# Reshaping a nanobody interface on a rubrerythrin-domain protein

The target, a rubrerythrin diiron-binding domain-containing protein from Nitrospinota: MVVTNSELLELSIKIEREGQRFYSQLAKHVDDEKVGEFLKLMVKEEAAHEIHFKKLLETECDCGWENDEDLKRLVKENFQTDIFPPLEEILSQLPRFEGLEKAFDFAIEAENVAVEFYRILGKACTNFELKTNILLLEKAEMEHCKVVGTLKKRVLENLS

The starting binder, a 120-residue nanobody: QVQLQESGGGLVQPGGSLRLSCTASESILNILAMGWYRQISGKERELVARIMGMSGVTDYSDSVKGRFTITRDNTKNTVYLQMNSLKRGDTAVYYCNAIVFKGDDLVDIWGQGTQVTVSS

Here is the predicted structure of the unmutated complex.
Amino acid sequence: MVVTNSELLELSIKIEREGQRFYSQLAKHVDDEKVGEFLKLMVKEEAAHEIHFKKLLETECDCGWENDEDLKRLVKENFQTDIFPPLEEILSQLPRFEGLEKAFDFAIEAENVAVEFYRILGKACTNFELKTNILLLEKAEMEHCKVVGTLKKRVLENLS
Amino acid sequence: QVQLQESGGGLVQPGGSLRLSCTASESILNILAMGWYRQISGKERELVARIMGMSGVTDYSDSVKGRFTITRDNTKNTVYLQMNSLKRGDTAVYYCNAIVFKGDDLVDIWGQGTQVTVSS
Repeated sequence: MVVTNSELLELSIKIEREGQRFYSQLAKHVDDEKVGEFLKLMVKEEAAHEIHFKKLLETECDCGWENDEDLKRLVKENFQTDIFPPLEEILSQLPRFEGLEKAFDFAIEAENVAVEFYRILGKACTNFELKTNILLLEKAEMEHCKVVGTLKKRVLENLS
Repeated sequence: QVQLQESGGGLVQPGGSLRLSCTASESILNILAMGWYRQISGKERELVARIMGMSGVTDYSDSVKGRFTITRDNTKNTVYLQMNSLKRGDTAVYYCNAIVFKGDDLVDIWGQGTQVTVSS
């Protein structure tokens, strides 16, 4: 398997689009106004990340990632399918409490996979400015993990 | 814990401009979000503008889009609200807000409030 800079940028774009779609849909399923505000804010953040990666793809960036063995393994192990869960399927198969609990848990896992992906992209990156930007993206996704965990608690406590 | 120091505000004519500032006691990169809410007399406190501490992504209420701009200066741990094309309906007490983690919870930290009055 060959992993190119363009393929990794396209995967990055896909990850950000998945998050946007997932959190937009999740916001429609929660009644708490504060939770809804944060989910929509996360959508905006991921949209900004997507635009950044699209610009890199258009410039034919030499990002230094080609044939990196850790990236090959990460892609093979974690990105054969979408990393954000199919929200409507989860919610249709379970009672409301259990469905939302599972949706939030899978979202946290998806954010953790994105964190690992960006951490390895940043470590492998040979362009200093790009490396710095990718490491900031890693931190943003780590913050998303914490926010989603907090939102999970709040939503579930209000249902019990 | 984060403390907020607000400045700015005052009396201005319709069409005028003001700039509010809010300085945090710690790095705004470690604060989830900072922004401004306002309370128009007789109404509930409402969001005006917000900026994420790490990403710098902004959010605005529809009533101020295109007229107000939120920015930050990371070296001074300060956010600014530039308010242009002010209208009499913008008269309110404006509160700086920061959202921080306290353990596993998100909590709001509020400034003391700054009066903005738009009057001829």

The site is helical. Target F38, L41 and V147 provide hydrophobic surface, with acidic E37, E45 and E143 and basic K34, K44, K139, K146 and K153 around them. The binder's CDR1 rests L32 on F38, E143 and V147. CDR2 mainly covers the stretch from E37 to E45, while CDR3 reaches K34, F38 and the stretch from K146 to K153.

All structures and outcomes here are computed, not measured. Numbering is sequential along each chain and follows no antibody scheme. Each round makes one mutation in the parent, the best binder so far.

## Round 1: D104G

The predicted affinity of D104G is compromised. D104 in CDR3 lies against target K153 and makes a backbone hydrogen bond to T150, whereas the glycine variant cannot be placed reliably on the target. Glycine may leave the loop too flexible. The parent stays.

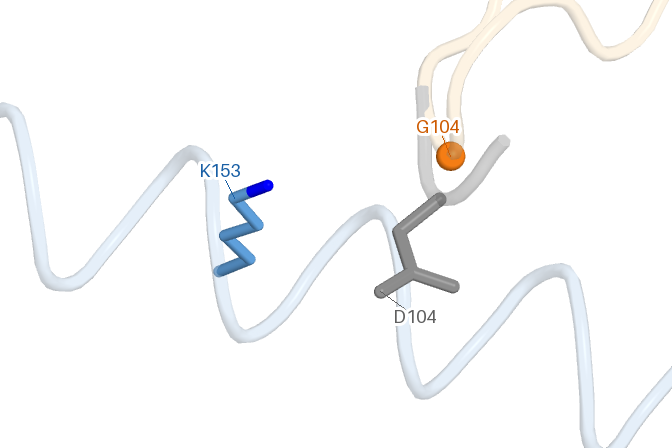
D104G beside target K153, with the old side chain in gray, the new residue in orange and the target in blue. Dashes in these pictures mark polar contacts in a single prediction; the text counts only contacts that most of the models share.

## Round 2: F101I

Taken alone, F101I is expected to bind far less tightly than the parent. The CDR3 phenylalanine covers target K146 and V147, and with isoleucine no convincing complex emerges. This parent may depend on the ring's broad surface, and it keeps F101.

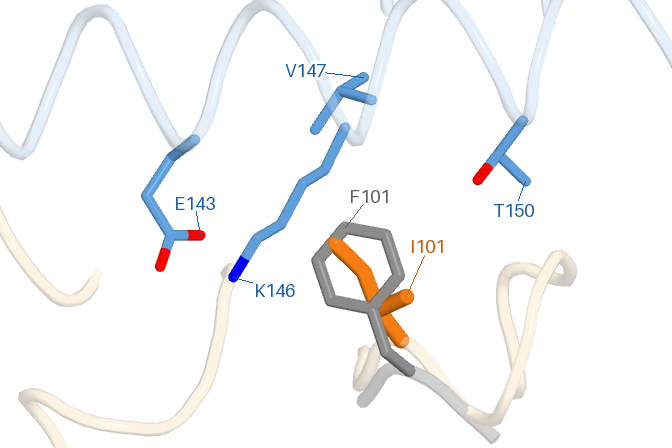
F101I with target E143, K146, V147 and T150.

## Round 3: M52R

Relative to the parent, M52R strengthens the modelled association. M52 in CDR2 rests against target L41 and E45. Arginine keeps the L41 contact and forms salt bridges with both E45 and E143, so its long, positively tipped chain seems well matched to this acidic spot.

Elsewhere, binder M54 meets E143 and binder T58 gains a backbone hydrogen bond to K44, while binder L106 leaves F38. M52R is carried forward.

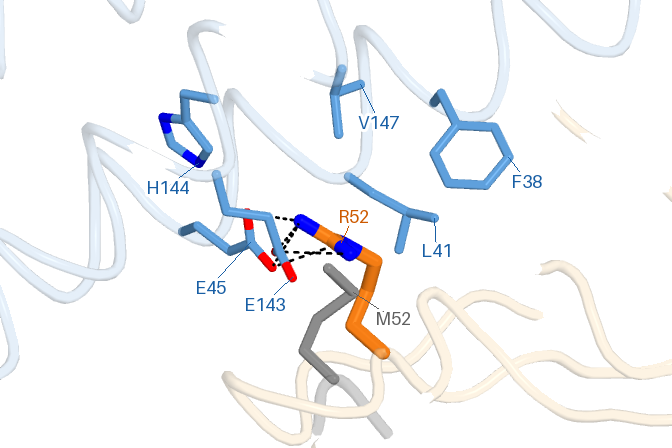
M52R among target F38, L41, E45, E143, H144 and V147.

## Round 4: L106N

For L106N, predicted affinity is severely compromised. L106 in CDR3 leans on target T150, and the asparagine variant has no dependable binding mode. A shorter, polar side chain probably gives up useful nonpolar contact. Leucine stays.

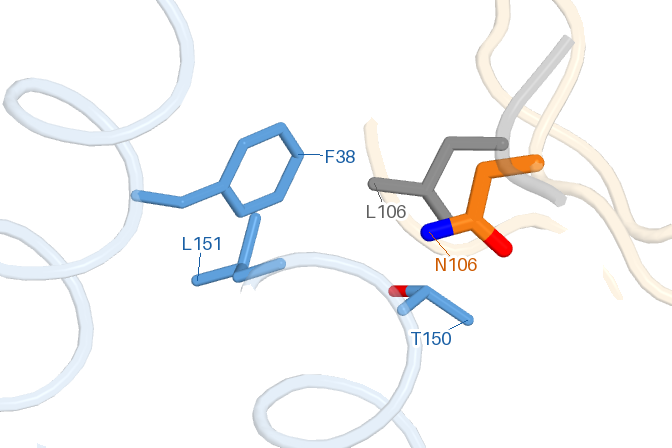
L106N laid onto the parent's pose, near target F38, T150 and L151.

## Round 5: R50H

On its own, R50H is predicted to bind about as tightly as the parent. R50 in CDR2 forms a salt bridge with target E37. Histidine loses the bridge but still touches E37 and adds L41. Binder Y37 also gains hydrogen bonds to target K34 and E37, which may offset the loss. The parent retains R50.

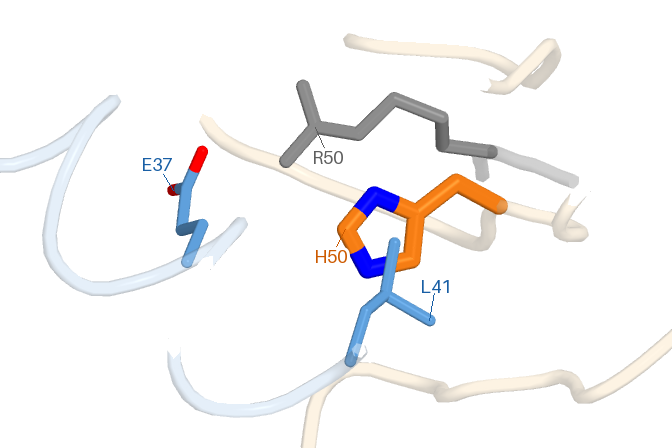
R50H facing target E37 and L41.

## Round 6: D104Q

Compared with the parent, D104Q leaves the computed association essentially unchanged. In this parent D104 only grazes target T150 and K153, and glutamine does the same. With so little contact, the charge apparently matters little here. D104 is kept.

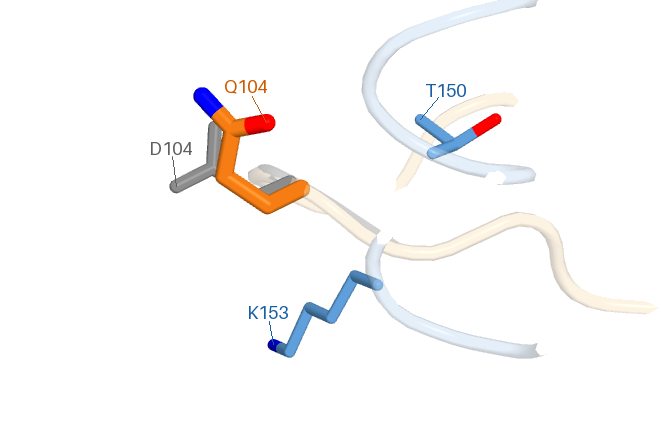
D104Q near target T150 and K153.

## Round 7: R52N

Predicted affinity falls sharply with R52N. Binder R52 lies on target L41 and bridges E45 and E143, while the variant finds no trustworthy placement. Asparagine is neutral and presumably too short to span the two carboxylates. R52 remains.

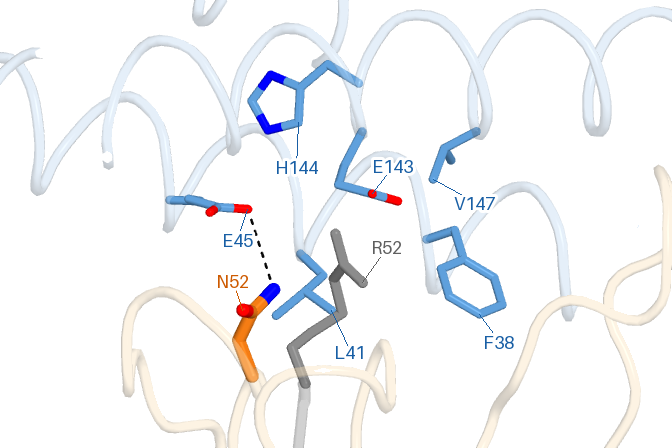
R52N with target L41, E45, E143 and their neighbors.

## Round 8: S55D

By itself, S55D is expected to bind much more weakly than the parent. S55 in CDR2 hydrogen-bonds to target E45, and aspartate instead puts a negative charge beside that glutamate. It picks up target A48 and a hydrogen bond to H49, but repulsion likely outweighs both. Among other shifts, binder M54 loses A140 and E143, and binder D105 loses a salt bridge to K153. Serine stays.

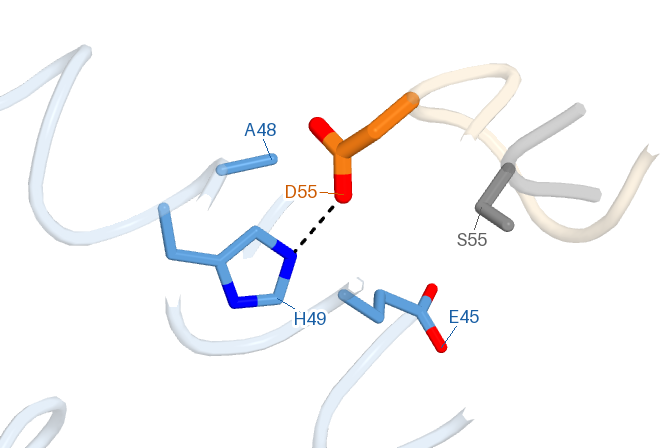
S55D beside target E45, A48 and H49.

## Round 9: F101I

Relative to the parent, which now carries R52, F101I strengthens the predicted association. Isoleucine keeps target K146 and gives up V147. Nearby, binder D104 forms a salt bridge with K153 and binder L106 reaches K34, suggesting that the smaller side chain lets CDR3 settle differently.

The same mutation fares far worse in round 2, and the two backgrounds differ only by M52R. Perhaps a firmer CDR2 anchor makes the ring dispensable. The parent becomes M52R/F101I.

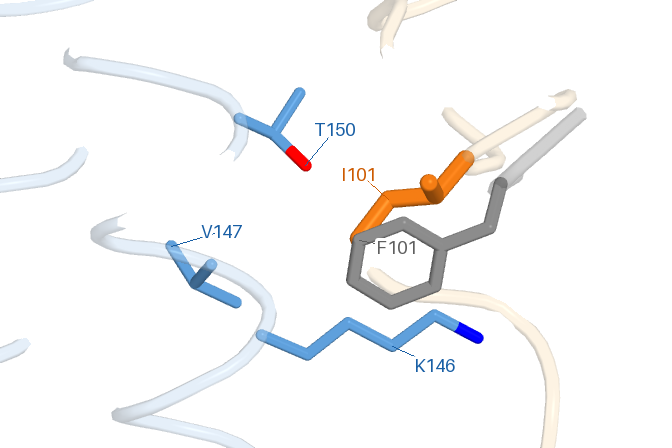
F101I with target K146, V147 and T150.

## Round 10: L106P

The computed affinity of L106P is badly compromised. Binder L106 now touches target K34 and T150, and with proline no reliable complex is obtained. Proline shortens the side chain's reach and constrains the backbone, either of which could unseat CDR3. The mutation is dropped.

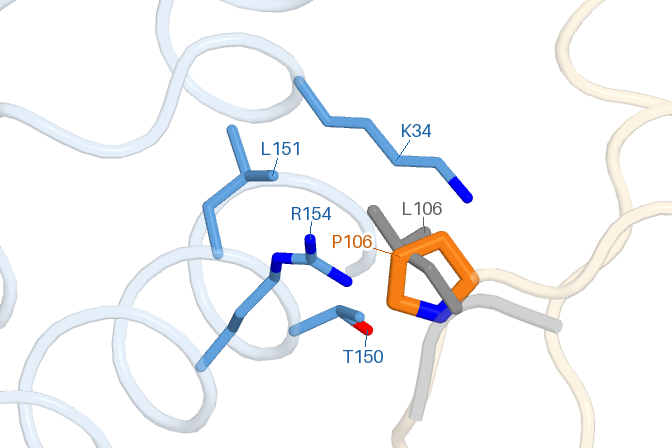
L106P among target K34, T150, L151 and R154.

## Round 11: T58Y

Taken alone, T58Y is predicted to bind far less tightly than the parent. This CDR2 position hydrogen-bonds to target K44 through its backbone with either residue. Binder R50 loses its packing against E37, and binder L106 against K34, but these small changes do not explain so large a drop. T58 is retained.

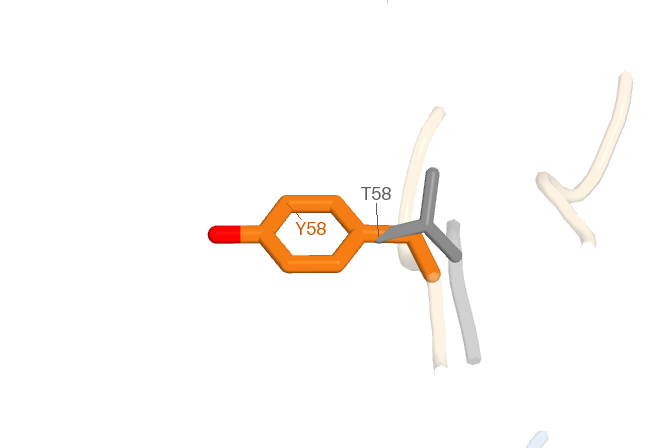
T58Y, with no target residue close enough to be drawn.

## Round 12: R52I

Against the parent, R52I greatly weakens the modelled association. Isoleucine contacts target L41 and E45, as methionine does, but cannot make the salt bridges to E45 and E143. Other CDR2 contacts shift too: binder V57 leaves K44, and binder R50 comes close to that lysine's like charge. Hydrophobic contact alone appears a poor substitute for arginine, which stays.

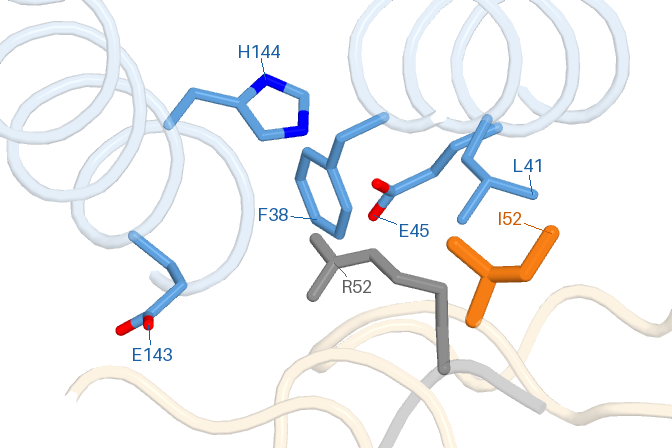
R52I among target F38, L41, E45, E143 and H144.

## Round 13: V57L

Expected affinity is much reduced for V57L. Both side chains lie against target K44 and E45, but with leucine binder T58 loses its backbone hydrogen bond to K44, and binder R50 its packing against E37. The longer, differently branched residue may displace the neighboring backbone. The parent keeps valine.

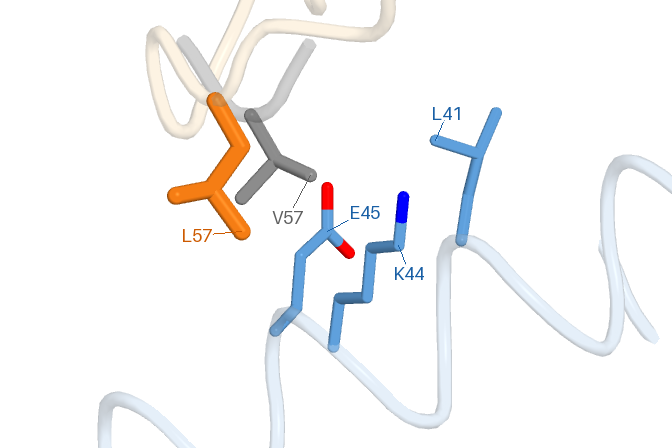
V57L next to target L41, K44 and E45.

## Round 14: D105E

On its own, D105E is predicted to bind more tightly than the parent. D105 in CDR3 merely brushes target T150, whereas glutamate lies along K153 and forms a salt bridge with it. The extra methylene plausibly brings the same charge within better reach. Binder I101 also gains T150, though binder R50 loses packing against E37. The parent becomes M52R/F101I/D105E.

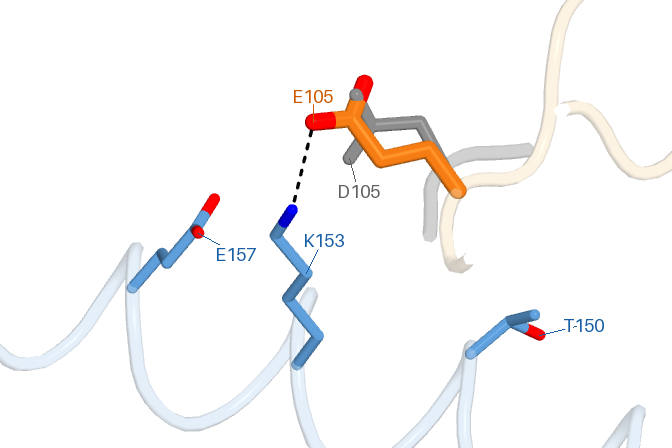
D105E with target T150, K153 and E157.

## Round 15: I101D

Relative to the parent, I101D sharply weakens the computed association. Binder I101 sits against target K146 and T150. Aspartate hydrogen-bonds to T150 but loses K146, despite their opposite charges. Binder G103 adds backbone hydrogen bonds to T150 and K153, while binder A33 and I99 both come off F38. The new polar contacts seem not to repay the lost hydrophobic packing, and I101 stays.

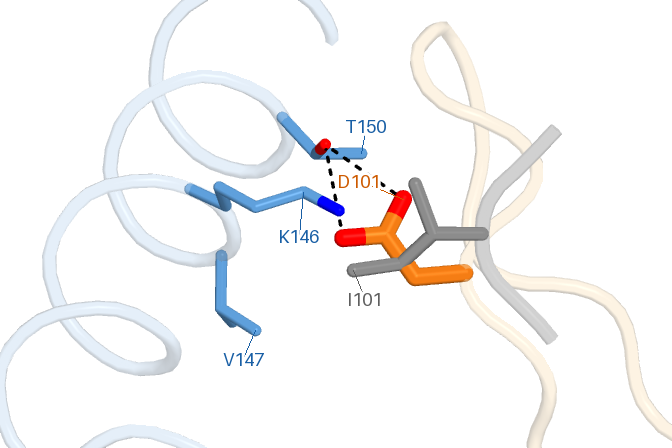
I101D beside target K146, V147 and T150.

## Round 16: L106F

The predicted affinity of L106F is essentially unaltered. Binder L106 contacts target K34, F38 and T150 in this parent. Phenylalanine keeps these and adds L151 and R154, and binder D59 gains a salt bridge to target K40. There is evidently room for a ring, but the extra contacts bring no clear benefit. Leucine is kept.

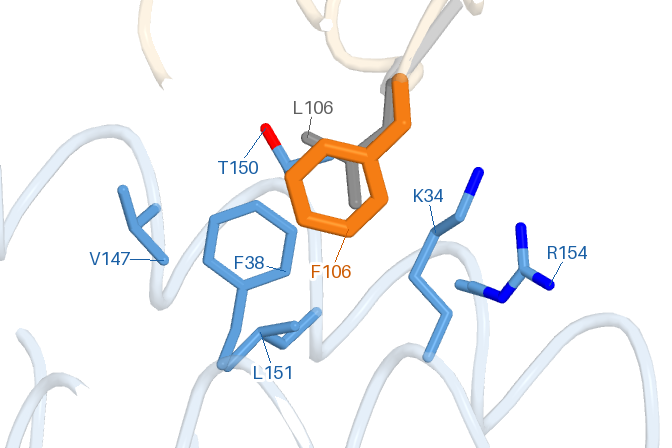
L106F among target K34, F38, V147, T150, L151 and R154.

## Round 17: D108K

By itself, D108K is expected to bind far more weakly than the parent. D108 in CDR3 forms a salt bridge with target K34, and the lysine variant cannot be positioned with confidence. Reversing the charge probably turns attraction into repulsion. D108 remains.

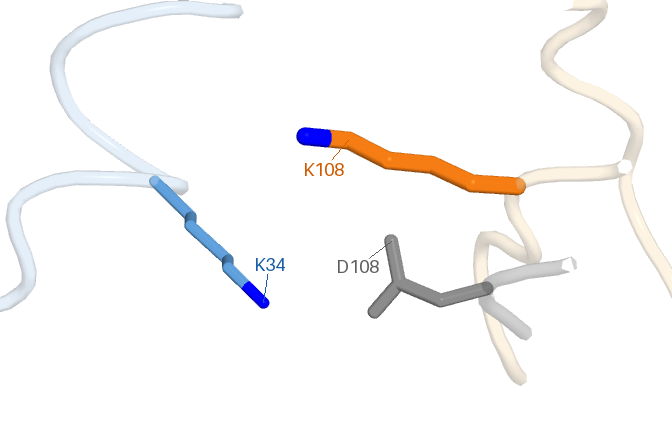
D108K opposite target K34.

## The resulting design: M52R/F101I/D105E

The best design carries these three mutations. Its modelled interface is confident, and it is predicted to bind far better than the starting nanobody.

Its sequence: QVQLQESGGGLVQPGGSLRLSCTASESILNILAMGWYRQISGKERELVARIRGMSGVTDYSDSVKGRFTITRDNTKNTVYLQMNSLKRGDTAVYYCNAIVIKGDELVDIWGQGTQVTVSS

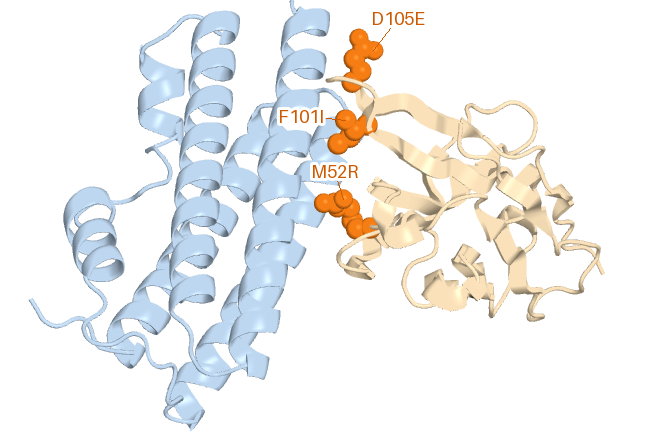
The whole final complex, with the target pale blue, the binder pale orange and the side chains changed by M52R/F101I/D105E as orange spheres.

## What this target wants from a binder

The predictions favor a hydrophobic center surrounded by matched charges. Binder L32, A33, I99 and L106 cover target F38, although only L106 among them is tested. That position accepts leucine or phenylalanine, and fares badly with asparagine or proline. Binder position 101, against target K146, also favors a nonpolar side chain: phenylalanine with M52, isoleucine once R52 is present.

In CDR2, the clearest preference is arginine at 52, which reaches both target E45 and E143. Around it, the models favor serine at 55 to hydrogen-bond with E45, and the compact, β-branched V57 and T58 near target K44. Binder R50 and D59 pair with target E37 and K44, though histidine is tolerated at 50.

In CDR3, the favored design sets acids against the target's lysines, with D108 at K34 and both D104 and E105 at K153. Glutamate is preferred to aspartate at 105, and glutamine is tolerated at 104 in the F101 background where it is tried.

The predictions argue against negative charge beside target E45, positive charge beside target K34, glycine at binder position 104, aspartate at 101 and the bulkier residues tried at 57 and 58. They also caution that more contacts need not mean a better interface, and that a mutation's value can depend on its parent.